Side-chain swaps in a nanobody against pea legumin B

How does a binder grip a surface where greasy side chains lie beside polar ones? The site on legumin B, a seed storage protein of Pisum sativum, mixes largely hydrophobic strands with loops bearing asparagine and threonine. Covering hydrocarbon is generally favorable, but burying a polar group without a partner is costly.

Target sequence: GLEETICSAKIRENIARPSRGDLYNSGAGRISTVNSLTLPILRNLRLSAEYVLLYRNGIYAPHWNINANSLLYVIRGEGRVRIVNSEGNKVFDDKVSLGQLVVVPQNFVVAQQAGNEEGFEYVVFKTNDRAAVSHVNQVFRATPGEVLANAFGLRHSQVAQIKSNGNRGPLVQPQSQ

Starting nanobody: DVQLVESGGGLVQPGGSLRLSCAASGFTSSGFYMGWFRQAPGKEREFIGGIIWIIGSTYYAVSVKGRFTISRDNSKNTLYLQMNSLRPEDTAVYYCAAGVVVSRGSESYFNYWGQGTLVTVSS

Folding the sequences together gives this model.
């Protein structure tokens, strides 16, 4: 029964270990996730978490949570956090540092960039045990090039470059100039 | 369209109690840090407290600590301010606000505001 399952269930997971990273970019950082697939008790709690380590200047490219609200809590360093609402308006763009907490509403686009000294390390608690993320770069890559060209007033060559670069994410090392 | 609508203001005697409501529409409050502000005539707007909706944690200004309580009702998407032991100094227009940064009173971190509801504390 459920009681026996809970009593015998795995109740802890160390997602900070480098070998545990779900996504890794040698120039930008790593992301590790714990959800009900890896820690079944989270299904009953309807929670998941994401650990993010961004190296100096590393970027978590624009993305949004499709089925969860989230709490971003900084555990080391500092970084810029930009949040944009569903109408395209900026609701936050500032430095966030150790011990600070930011709420990121479901469907708001968020991006982060670590500072240039210590990097940026944080945990994101999400209100869904199977939280899912959509990435702006992947959406552009998957959109027909002619549609993008007309929507942005761009030539096909510019659109081709945008779409080819959409395979870089979600963690990105910034270009030098 | 995002709206915050306060209600429950009115005239009350010193020592009395009043409960304000803030009904939210156009968004789900659980994605936000919600707060209450007040503005007395001729004074700057004052932060009185806030709540991290997801976890229910609340913060209060020293001027109202112990007398005012913030709560919420998820099913009604509504924020409440219970005001007890009211004083003439509590007379003000009370505003509900929503933002994404947990703060102790910077108005610049609140993106959505209600129109306000008047509370008058007098004999």
């Amino acid at each position: 029964g459920l009681e026996e399952t809970i009593c015998s269930a795995k109740i802890r997971e160390n997602i900070a270990r480098p070998s545990r990273g779900d996504l890794y970019n040698s120039g930008a950082g790593r992301i590790s996730t714990v959800n009900s697939l890896t820690l079944p008790i989270l299904r009953n709690l309807r929670l998941s978490a994401e650990y993010v380590l961004l190296y100096r200047n590393g970027i978590y490219a624009p993305h949004w949570n499709i089925n969860a609200n989230s709490l971003l809590y900084v555990i080391r360093g500092e970084g810029r956090v930009r949040i944009v609402n569903s109408e395209g308006n900026k609701v936050f763009d500032d430095k966030v540092s150790l011990g600070q907490l930011v709420v990121v509403p479901q469907n708001f686009v968020v991006a982060q960039q670590a500072g240039n000294e210590e990097g940026f390390e944080y945990v994101v608690f999400k209100t869904n045990d199977r939280a899912a993320v959509s990435h702006v770069n992947q959406v552009f890559r998957a959109t027909p090039g002619e549609v993008l060209a007309n929507a942005f007033g761009l030539r096909h060559s510019q659109v081709a470059q945008i779409k080819s670069n959409g395979n870089r994410g979600p963690l990105v090392q910034p270009q030098s100039q | 369209d995002v709206q915050l609508v306060e209600s429950g203001g009115g005239l009350v005697q010193p020592g009395g109690s009043l409960r304000l409501s803030c009904a939210a529409s156009g968004f789900t409050s659980s994605g936000f840090y919600m707060g209450w502000f007040r503005q007395a005539p001729g004074k700057e707007r004052e932060f009185i407290g806030g709540i991290i909706w997801i976890i229910g944690s609340t913060y209060y200004a020293v001027s109202v600590k112990g007398r005012f309580t913030i709560s919420r009702d998820n099913s009604k998407n509504t924020l409440y301010l219970q005001m007890n032991s009211l004083r003439p100094e509590d007379t003000a227009v009370y505003y509900c606000a929503a933002g994404v940064v947990v703060s102790r009173g910077s108005e610049s971190y609140f993106n959505y505001w209600g129109q306000g509801t008047l509370v008058t504390v007098s004999s």

All structures and binding outcomes here are computed predictions, not measurements. Residues are numbered sequentially along each chain, not by an antibody scheme. Each mutant makes one swap in the template, the best design so far, and is compared with it. The template changes only where stated.

Q: Binder Phe32, in CDR1, rests on target Pro105 and Phe108. True or false: tyrosine in place of Phe32 changes predicted binding very little.

A: False; predicted binding deteriorates sharply, and no reliable pose emerges. The added hydroxyl may be unwelcome in this nonpolar spot.

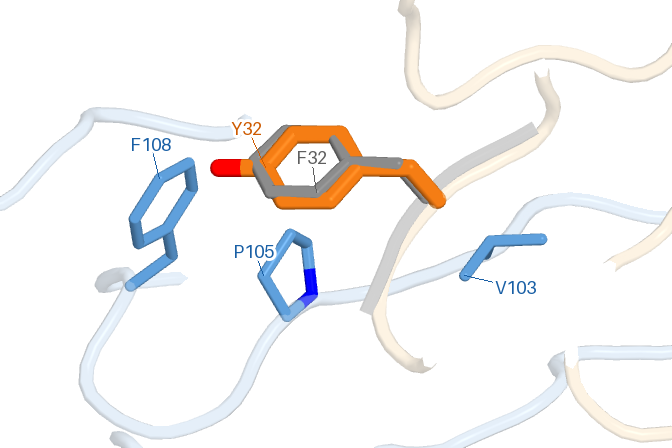
Tyrosine (orange) in place of binder Phe32 (gray), with target Val103, Pro105 and Phe108 (blue). Only one of the repeated predictions is pictured each time, with dashes for its possible hydrogen bonds; the discussion ignores those that don't recur across predictions.

Q: Binder Gly31, in CDR1, grazes target Asn69, Val103, Val104 and Pro105. Does tryptophan in place of Gly31 improve or worsen modelled binding?

A: It greatly worsens modelled binding, leaving no trustworthy pose. Perhaps the ring has no room, or the loop needs glycine's flexibility.

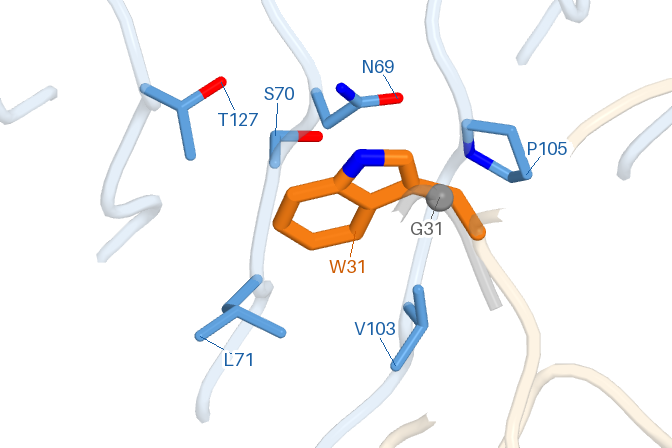
Tryptophan in place of binder Gly31, with target Asn69, Val103 and Pro105.

Q: Binder Tyr109, in CDR3, lies against target Phe92. How is predicted binding affected by leucine in place of Tyr109?

A: It isn't, really. Leucine only brushes Phe92, so close ring contact here seems dispensable.

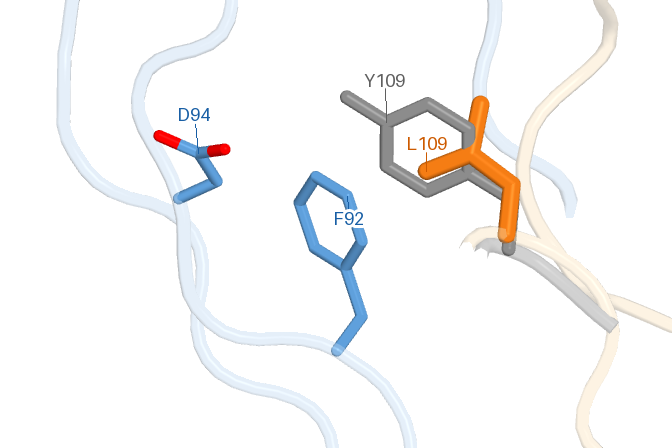
Leucine in place of binder Tyr109, with target Phe92 and Asp94.

Q: Binder Asn111, in CDR3, touches target Val91 and hydrogen-bonds to its backbone. Would valine in place of Asn111 be a gain or a loss for predicted binding?

A: A gain, and this mutant becomes the template. Valine gives up the hydrogen bond but stays against Val91, suggesting that a nonpolar match is worth more here.

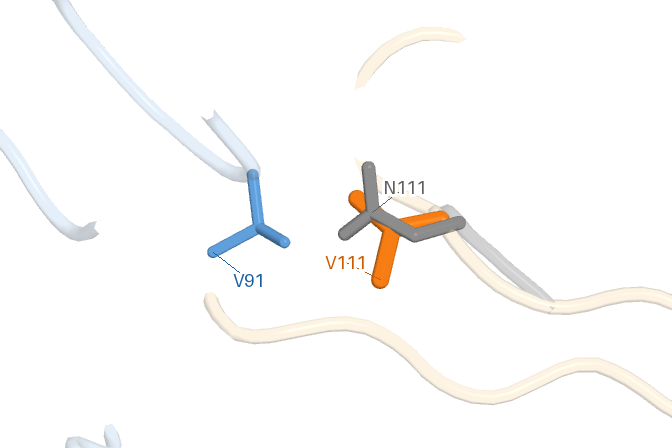
Valine in place of binder Asn111, with target Val91.

Q: Binder Val111 now sits against target Val91. With glutamine in place of Val111, is the mutant expected to gain or lose affinity?

A: It is expected to lose affinity. Glutamine still meets Val91, and packing spreads elsewhere, but binder Tyr112 loses its hydrogen bond to target Asn85. Again, hydrocarbon appears to suit this position better than an amide.

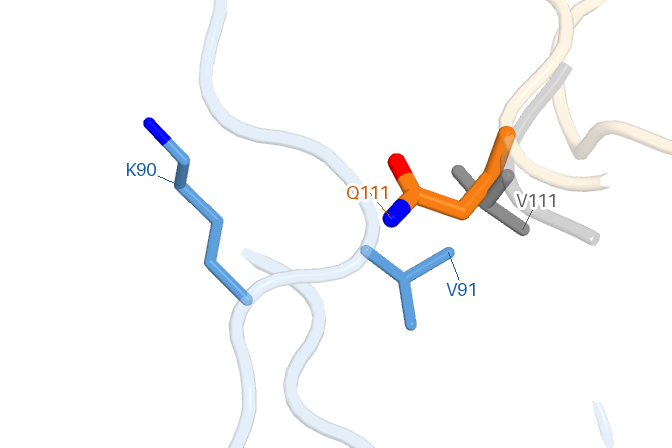
Glutamine in place of binder Val111, with target Lys90 and Val91.

Q: Binder Val100, in CDR3, nestles among target Ile83, Phe92 and Pro105 and shares a backbone hydrogen bond with target Val103. True or false: phenylalanine in place of Val100 changes computed binding very little.

A: False; computed binding deteriorates. Phenylalanine keeps those contacts and adds target Val91 and Phe108. Although new hydrogen bonds form elsewhere, binder Tyr109 leaves target Phe92 and binder Tyr112 loses its bond to target Asn85. The bulk probably disturbs neighboring contacts.

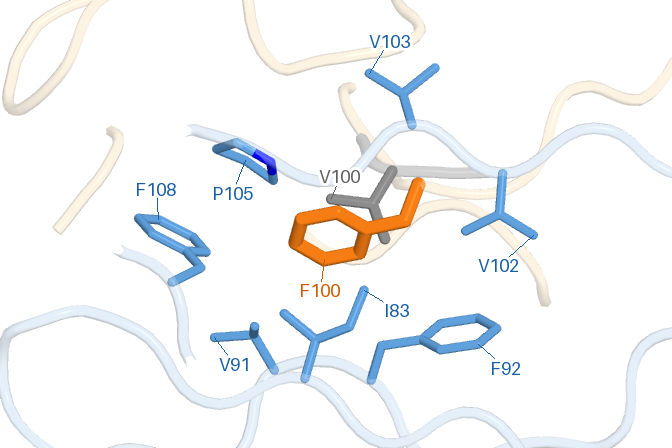
Phenylalanine in place of binder Val100, with target Ile83, Phe92 and Pro105.

Q: Binder Val101, in CDR3, leans on target Phe92. Can you tell whether tryptophan in place of Val101 improves or worsens predicted binding?

A: It worsens it severely. The nanobody can no longer be placed with confidence, possibly because the double ring is too large to fit.

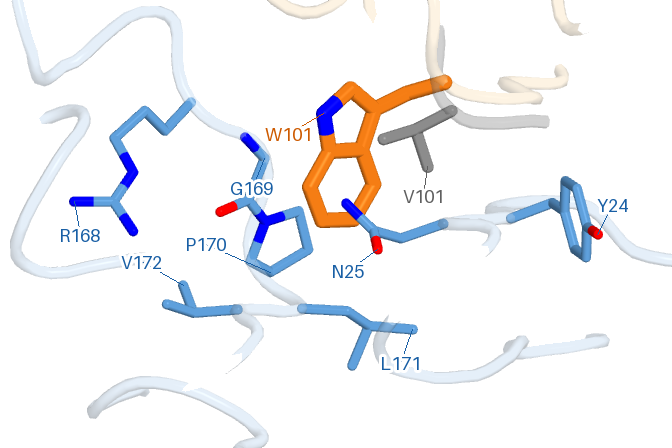
Tryptophan in place of binder Val101, with the old binder overlaid on the new pose and target Tyr24, Asn25 and Arg168 through Val172.

Q: Binder Phe32 contacts target Pro105 and Phe108. How is modelled binding affected by leucine in place of Phe32?

A: Negatively. Leucine keeps Pro105 but misses Phe108. Among other shifts, binder Ile54 leaves target Leu71 and Thr127. Greasiness alone seems insufficient without a ring's reach.

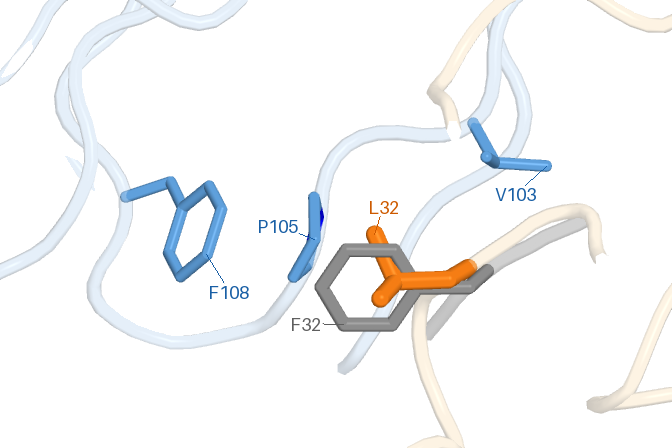
Leucine in place of binder Phe32, with target Val103, Pro105 and Phe108.

Q: Binder Ser30, in CDR1, hydrogen-bonds to target Asn69. Would glycine in place of Ser30 be a gain or a loss for predicted binding?

A: Neither one. Glycine hardly reaches Asn69, which implies that the hydrogen bond contributes little.

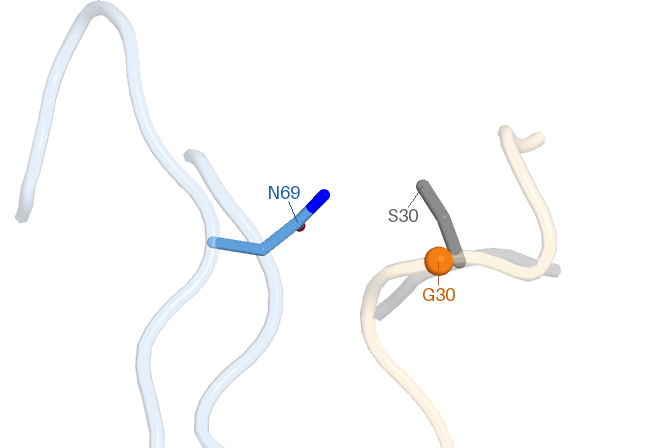
Glycine in place of binder Ser30, with target Asn69.

Q: Binder Tyr112, in CDR3, hydrogen-bonds to target Asn85. Explain whether the mutant with threonine in place of Tyr112 gains or loses predicted affinity.

A: It loses a great deal of predicted affinity and has no dependable pose. Threonine retains a hydroxyl but presumably cannot replace the ring's length and bulk.

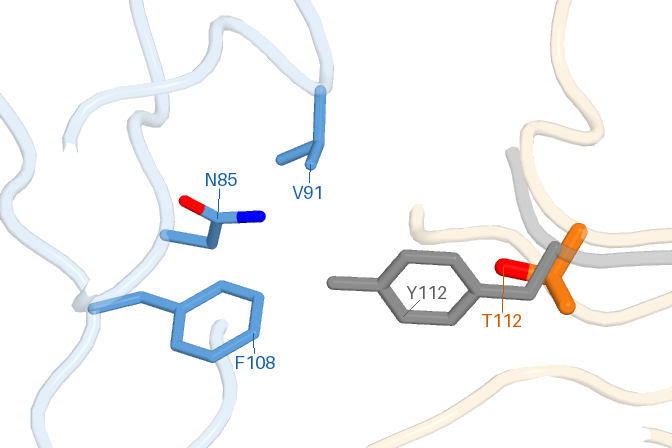
Threonine in place of binder Tyr112, with target Asn85, Val91 and Phe108.

Q: Binder Phe32 lies on target Pro105 and Phe108. True or false: tryptophan in place of Phe32 leaves predicted binding essentially unchanged.

A: False; predicted binding improves slightly, and this mutant becomes the template. Tryptophan holds both contacts and adds target Val91, while binder Ile54 gains target Asn69 and binder Val100 gains target Val91 and Val102. The broader ring probably covers the patch more fully.

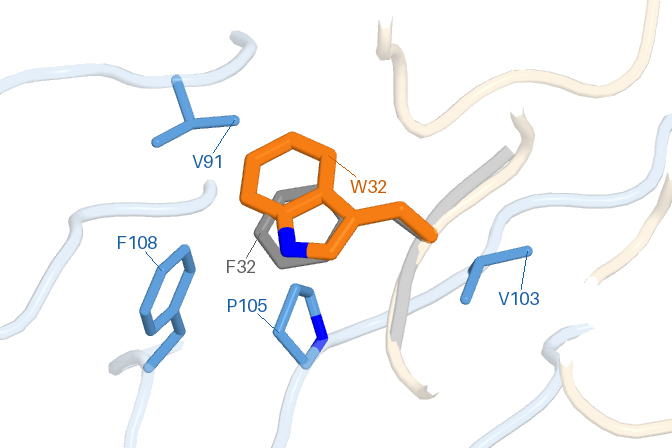
Tryptophan in place of binder Phe32, with target Val91, Pro105 and Phe108.

Q: Binder Tyr109 rests against target Phe92. Does serine in place of Tyr109 improve or worsen computed binding?

A: It probably worsens it. Serine makes no lasting target contact, and binder Trp32 and Val100 both lose target Val91. Since leucine is tolerated, some nonpolar bulk may be what counts.

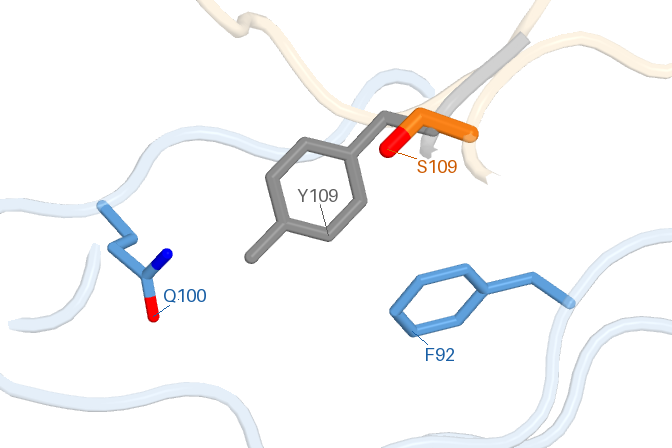
Serine in place of binder Tyr109, with target Phe92 and Gln100.

Q: Binder Val101 touches target Phe92. How is predicted binding affected by phenylalanine in place of Val101?

A: Hardly at all, although the pose shifts. Phenylalanine meets target Leu101 and Val103, forming a backbone hydrogen bond with the latter, while binder Val102 takes over Phe92. Binder Trp32 loses target Val91 and Pro105, so gains and losses may cancel.

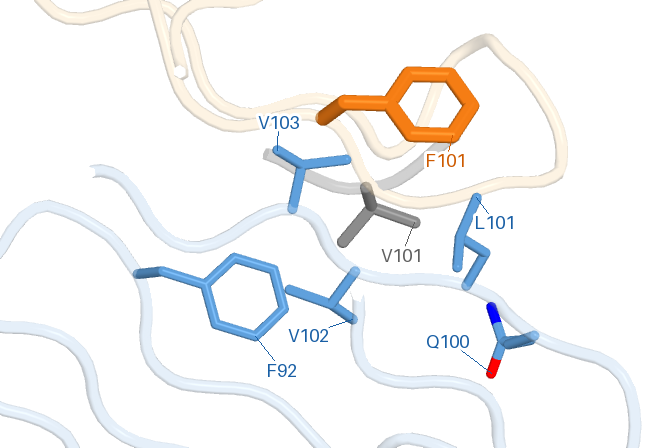
Phenylalanine in place of binder Val101, with target Phe92, Leu101 and Val103.

Q: Binder Ile55, in CDR2, just skims target Leu71. Would phenylalanine in place of Ile55 be a gain or a loss for modelled binding?

A: A large loss. The ring settles on Leu71, but binder Ile54, Val100 and Tyr109 each shed a contact. These modest changes do not readily explain so steep a drop.

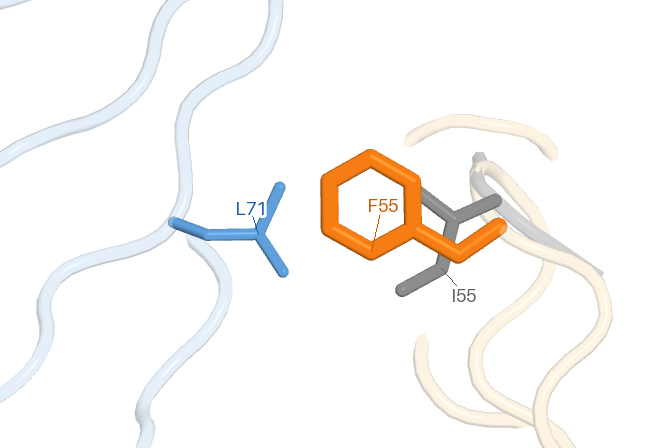
Phenylalanine in place of binder Ile55, with target Leu71.

Q: Binder Ser30 hydrogen-bonds to target Asn69. With asparagine in place of Ser30, does the mutant gain or lose predicted affinity?

A: It loses predicted affinity. Asparagine scarcely meets Asn69, and binder Ile54 also loses that contact. Because glycine drops the hydrogen bond harmlessly, extra size is the likelier cause.

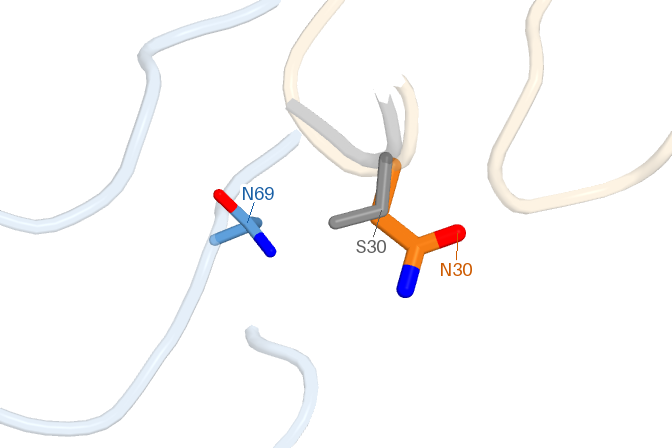
Asparagine in place of binder Ser30, with target Asn69.

Q: Binder Trp32 covers target Val91, Pro105 and Phe108. True or false: alanine in place of Trp32 changes modelled binding very little.

A: False; modelled binding deteriorates drastically, with no convincing pose. A lone methyl group presumably leaves the patch uncovered.

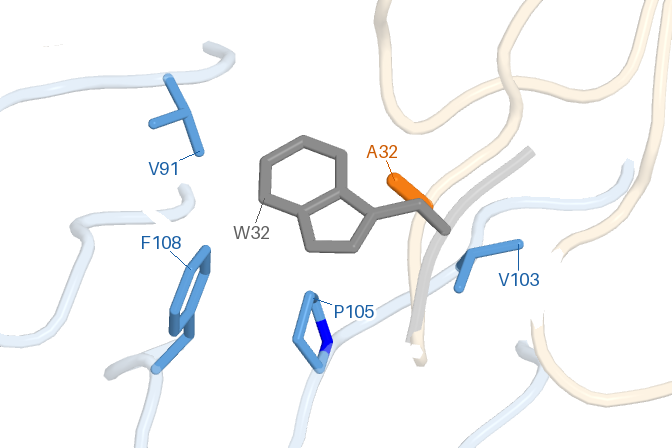
Alanine in place of binder Trp32, with target Val91, Pro105 and Phe108.

Q: Binder Val101 sits against target Phe92. Can you tell whether leucine in place of Val101 improves or worsens predicted binding?

A: It improves it greatly, and this mutant becomes the template. Leucine stays on Phe92, and binder Tyr109 gains a hydrogen bond to target Asp94. Leucine may fit more snugly than valine without an aromatic ring's bulk, though the contacts only partly explain so large a gain.

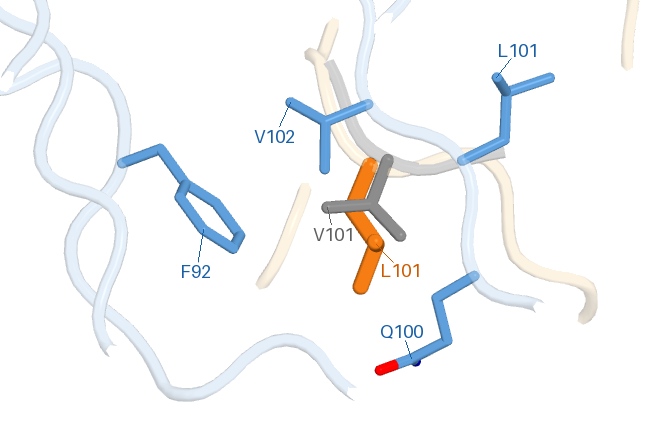
Leucine in place of binder Val101, with target Phe92, Gln100, Leu101 and Val102.

Q: Binder Ile54, in CDR2, contacts target Asn69, Leu71 and Thr127. How is computed binding affected by phenylalanine in place of Ile54?

A: Not appreciably. The ring keeps those partners and adds target Val103, and binder Tyr112 bonds to target Asn85, while binder Val100 loses target Val91. This spot seems to accept extra bulk without rewarding it.

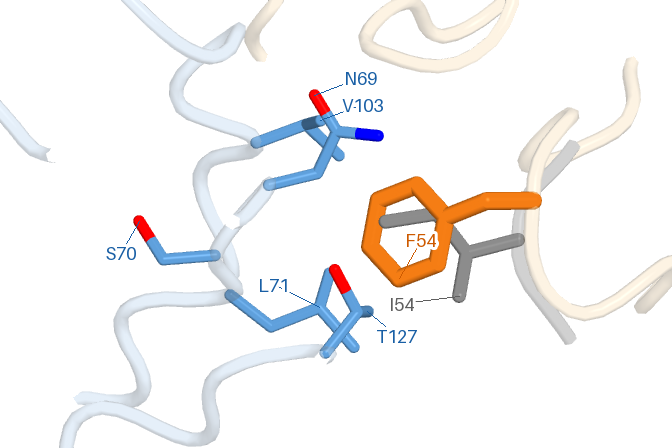
Phenylalanine in place of binder Ile54, with target Asn69, Leu71, Val103 and Thr127.

Q: Binder Val100 now touches target Ile83, Val91, Phe92, Val102, Val103 and Pro105, keeping its backbone bond to Val103. In this template, would phenylalanine in place of Val100 be a gain or a loss for predicted binding?

A: A large loss. The backbone bond survives, but the ring trades packing against target Val102 and Val103 for Phe108. Binder Trp32 loses target Val91, and binder Tyr109 loses target Phe92 and Asp94. The ring likely crowds a space that valine already fills.

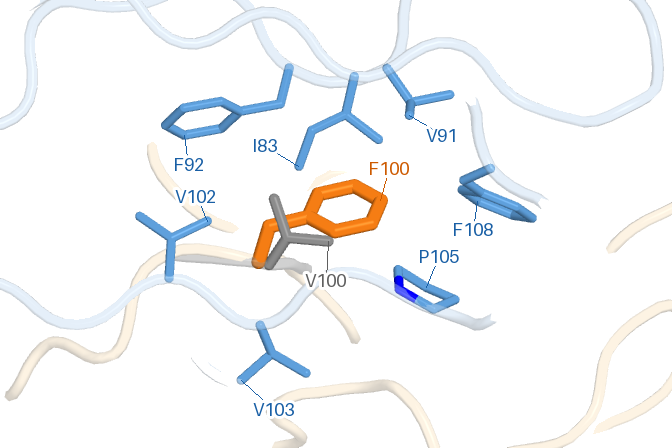
Phenylalanine in place of binder Val100, with target Val91, Phe92, Val103 and Phe108.

The best design carries tryptophan in place of Phe32, leucine in place of Val101 and valine in place of Asn111. It is predicted to bind far better than the starting nanobody, with a confidently modelled interface.

Final sequence: DVQLVESGGGLVQPGGSLRLSCAASGFTSSGWYMGWFRQAPGKEREFIGGIIWIIGSTYYAVSVKGRFTISRDNSKNTLYLQMNSLRPEDTAVYYCAAGVLVSRGSESYFVYWGQGTLVTVSS

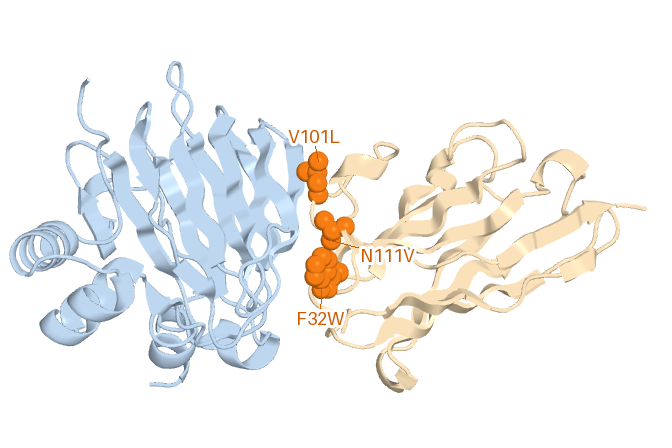
The final complex, with the target pale blue, the binder pale orange and the swapped side chains as orange spheres.

The predictions favor a closely fitted hydrophobic interface centered on CDR3. Binder Val100 and Val102 make backbone hydrogen bonds to target Val103 and Leu101, respectively. Compact valine suits binder position 100, leucine at 101 suits target Phe92, and valine at 111 suits target Val91. Binder position 32 favors tryptophan, with phenylalanine close behind, over target Pro105 and Phe108.

Around this core, the predictions favor a binder with a small residue at 30, glycine at 31, isoleucine or phenylalanine at 54, isoleucine at 55, tyrosine at 112 and probably some nonpolar bulk at 109. They argue against tryptophan at 31 or 101, phenylalanine at 55 or 100, amides at 30 or 111, threonine at 112, and tyrosine or smaller aliphatic residues at 32. Added contacts alone do not ensure better predicted binding: each side chain must also leave its neighbors well seated.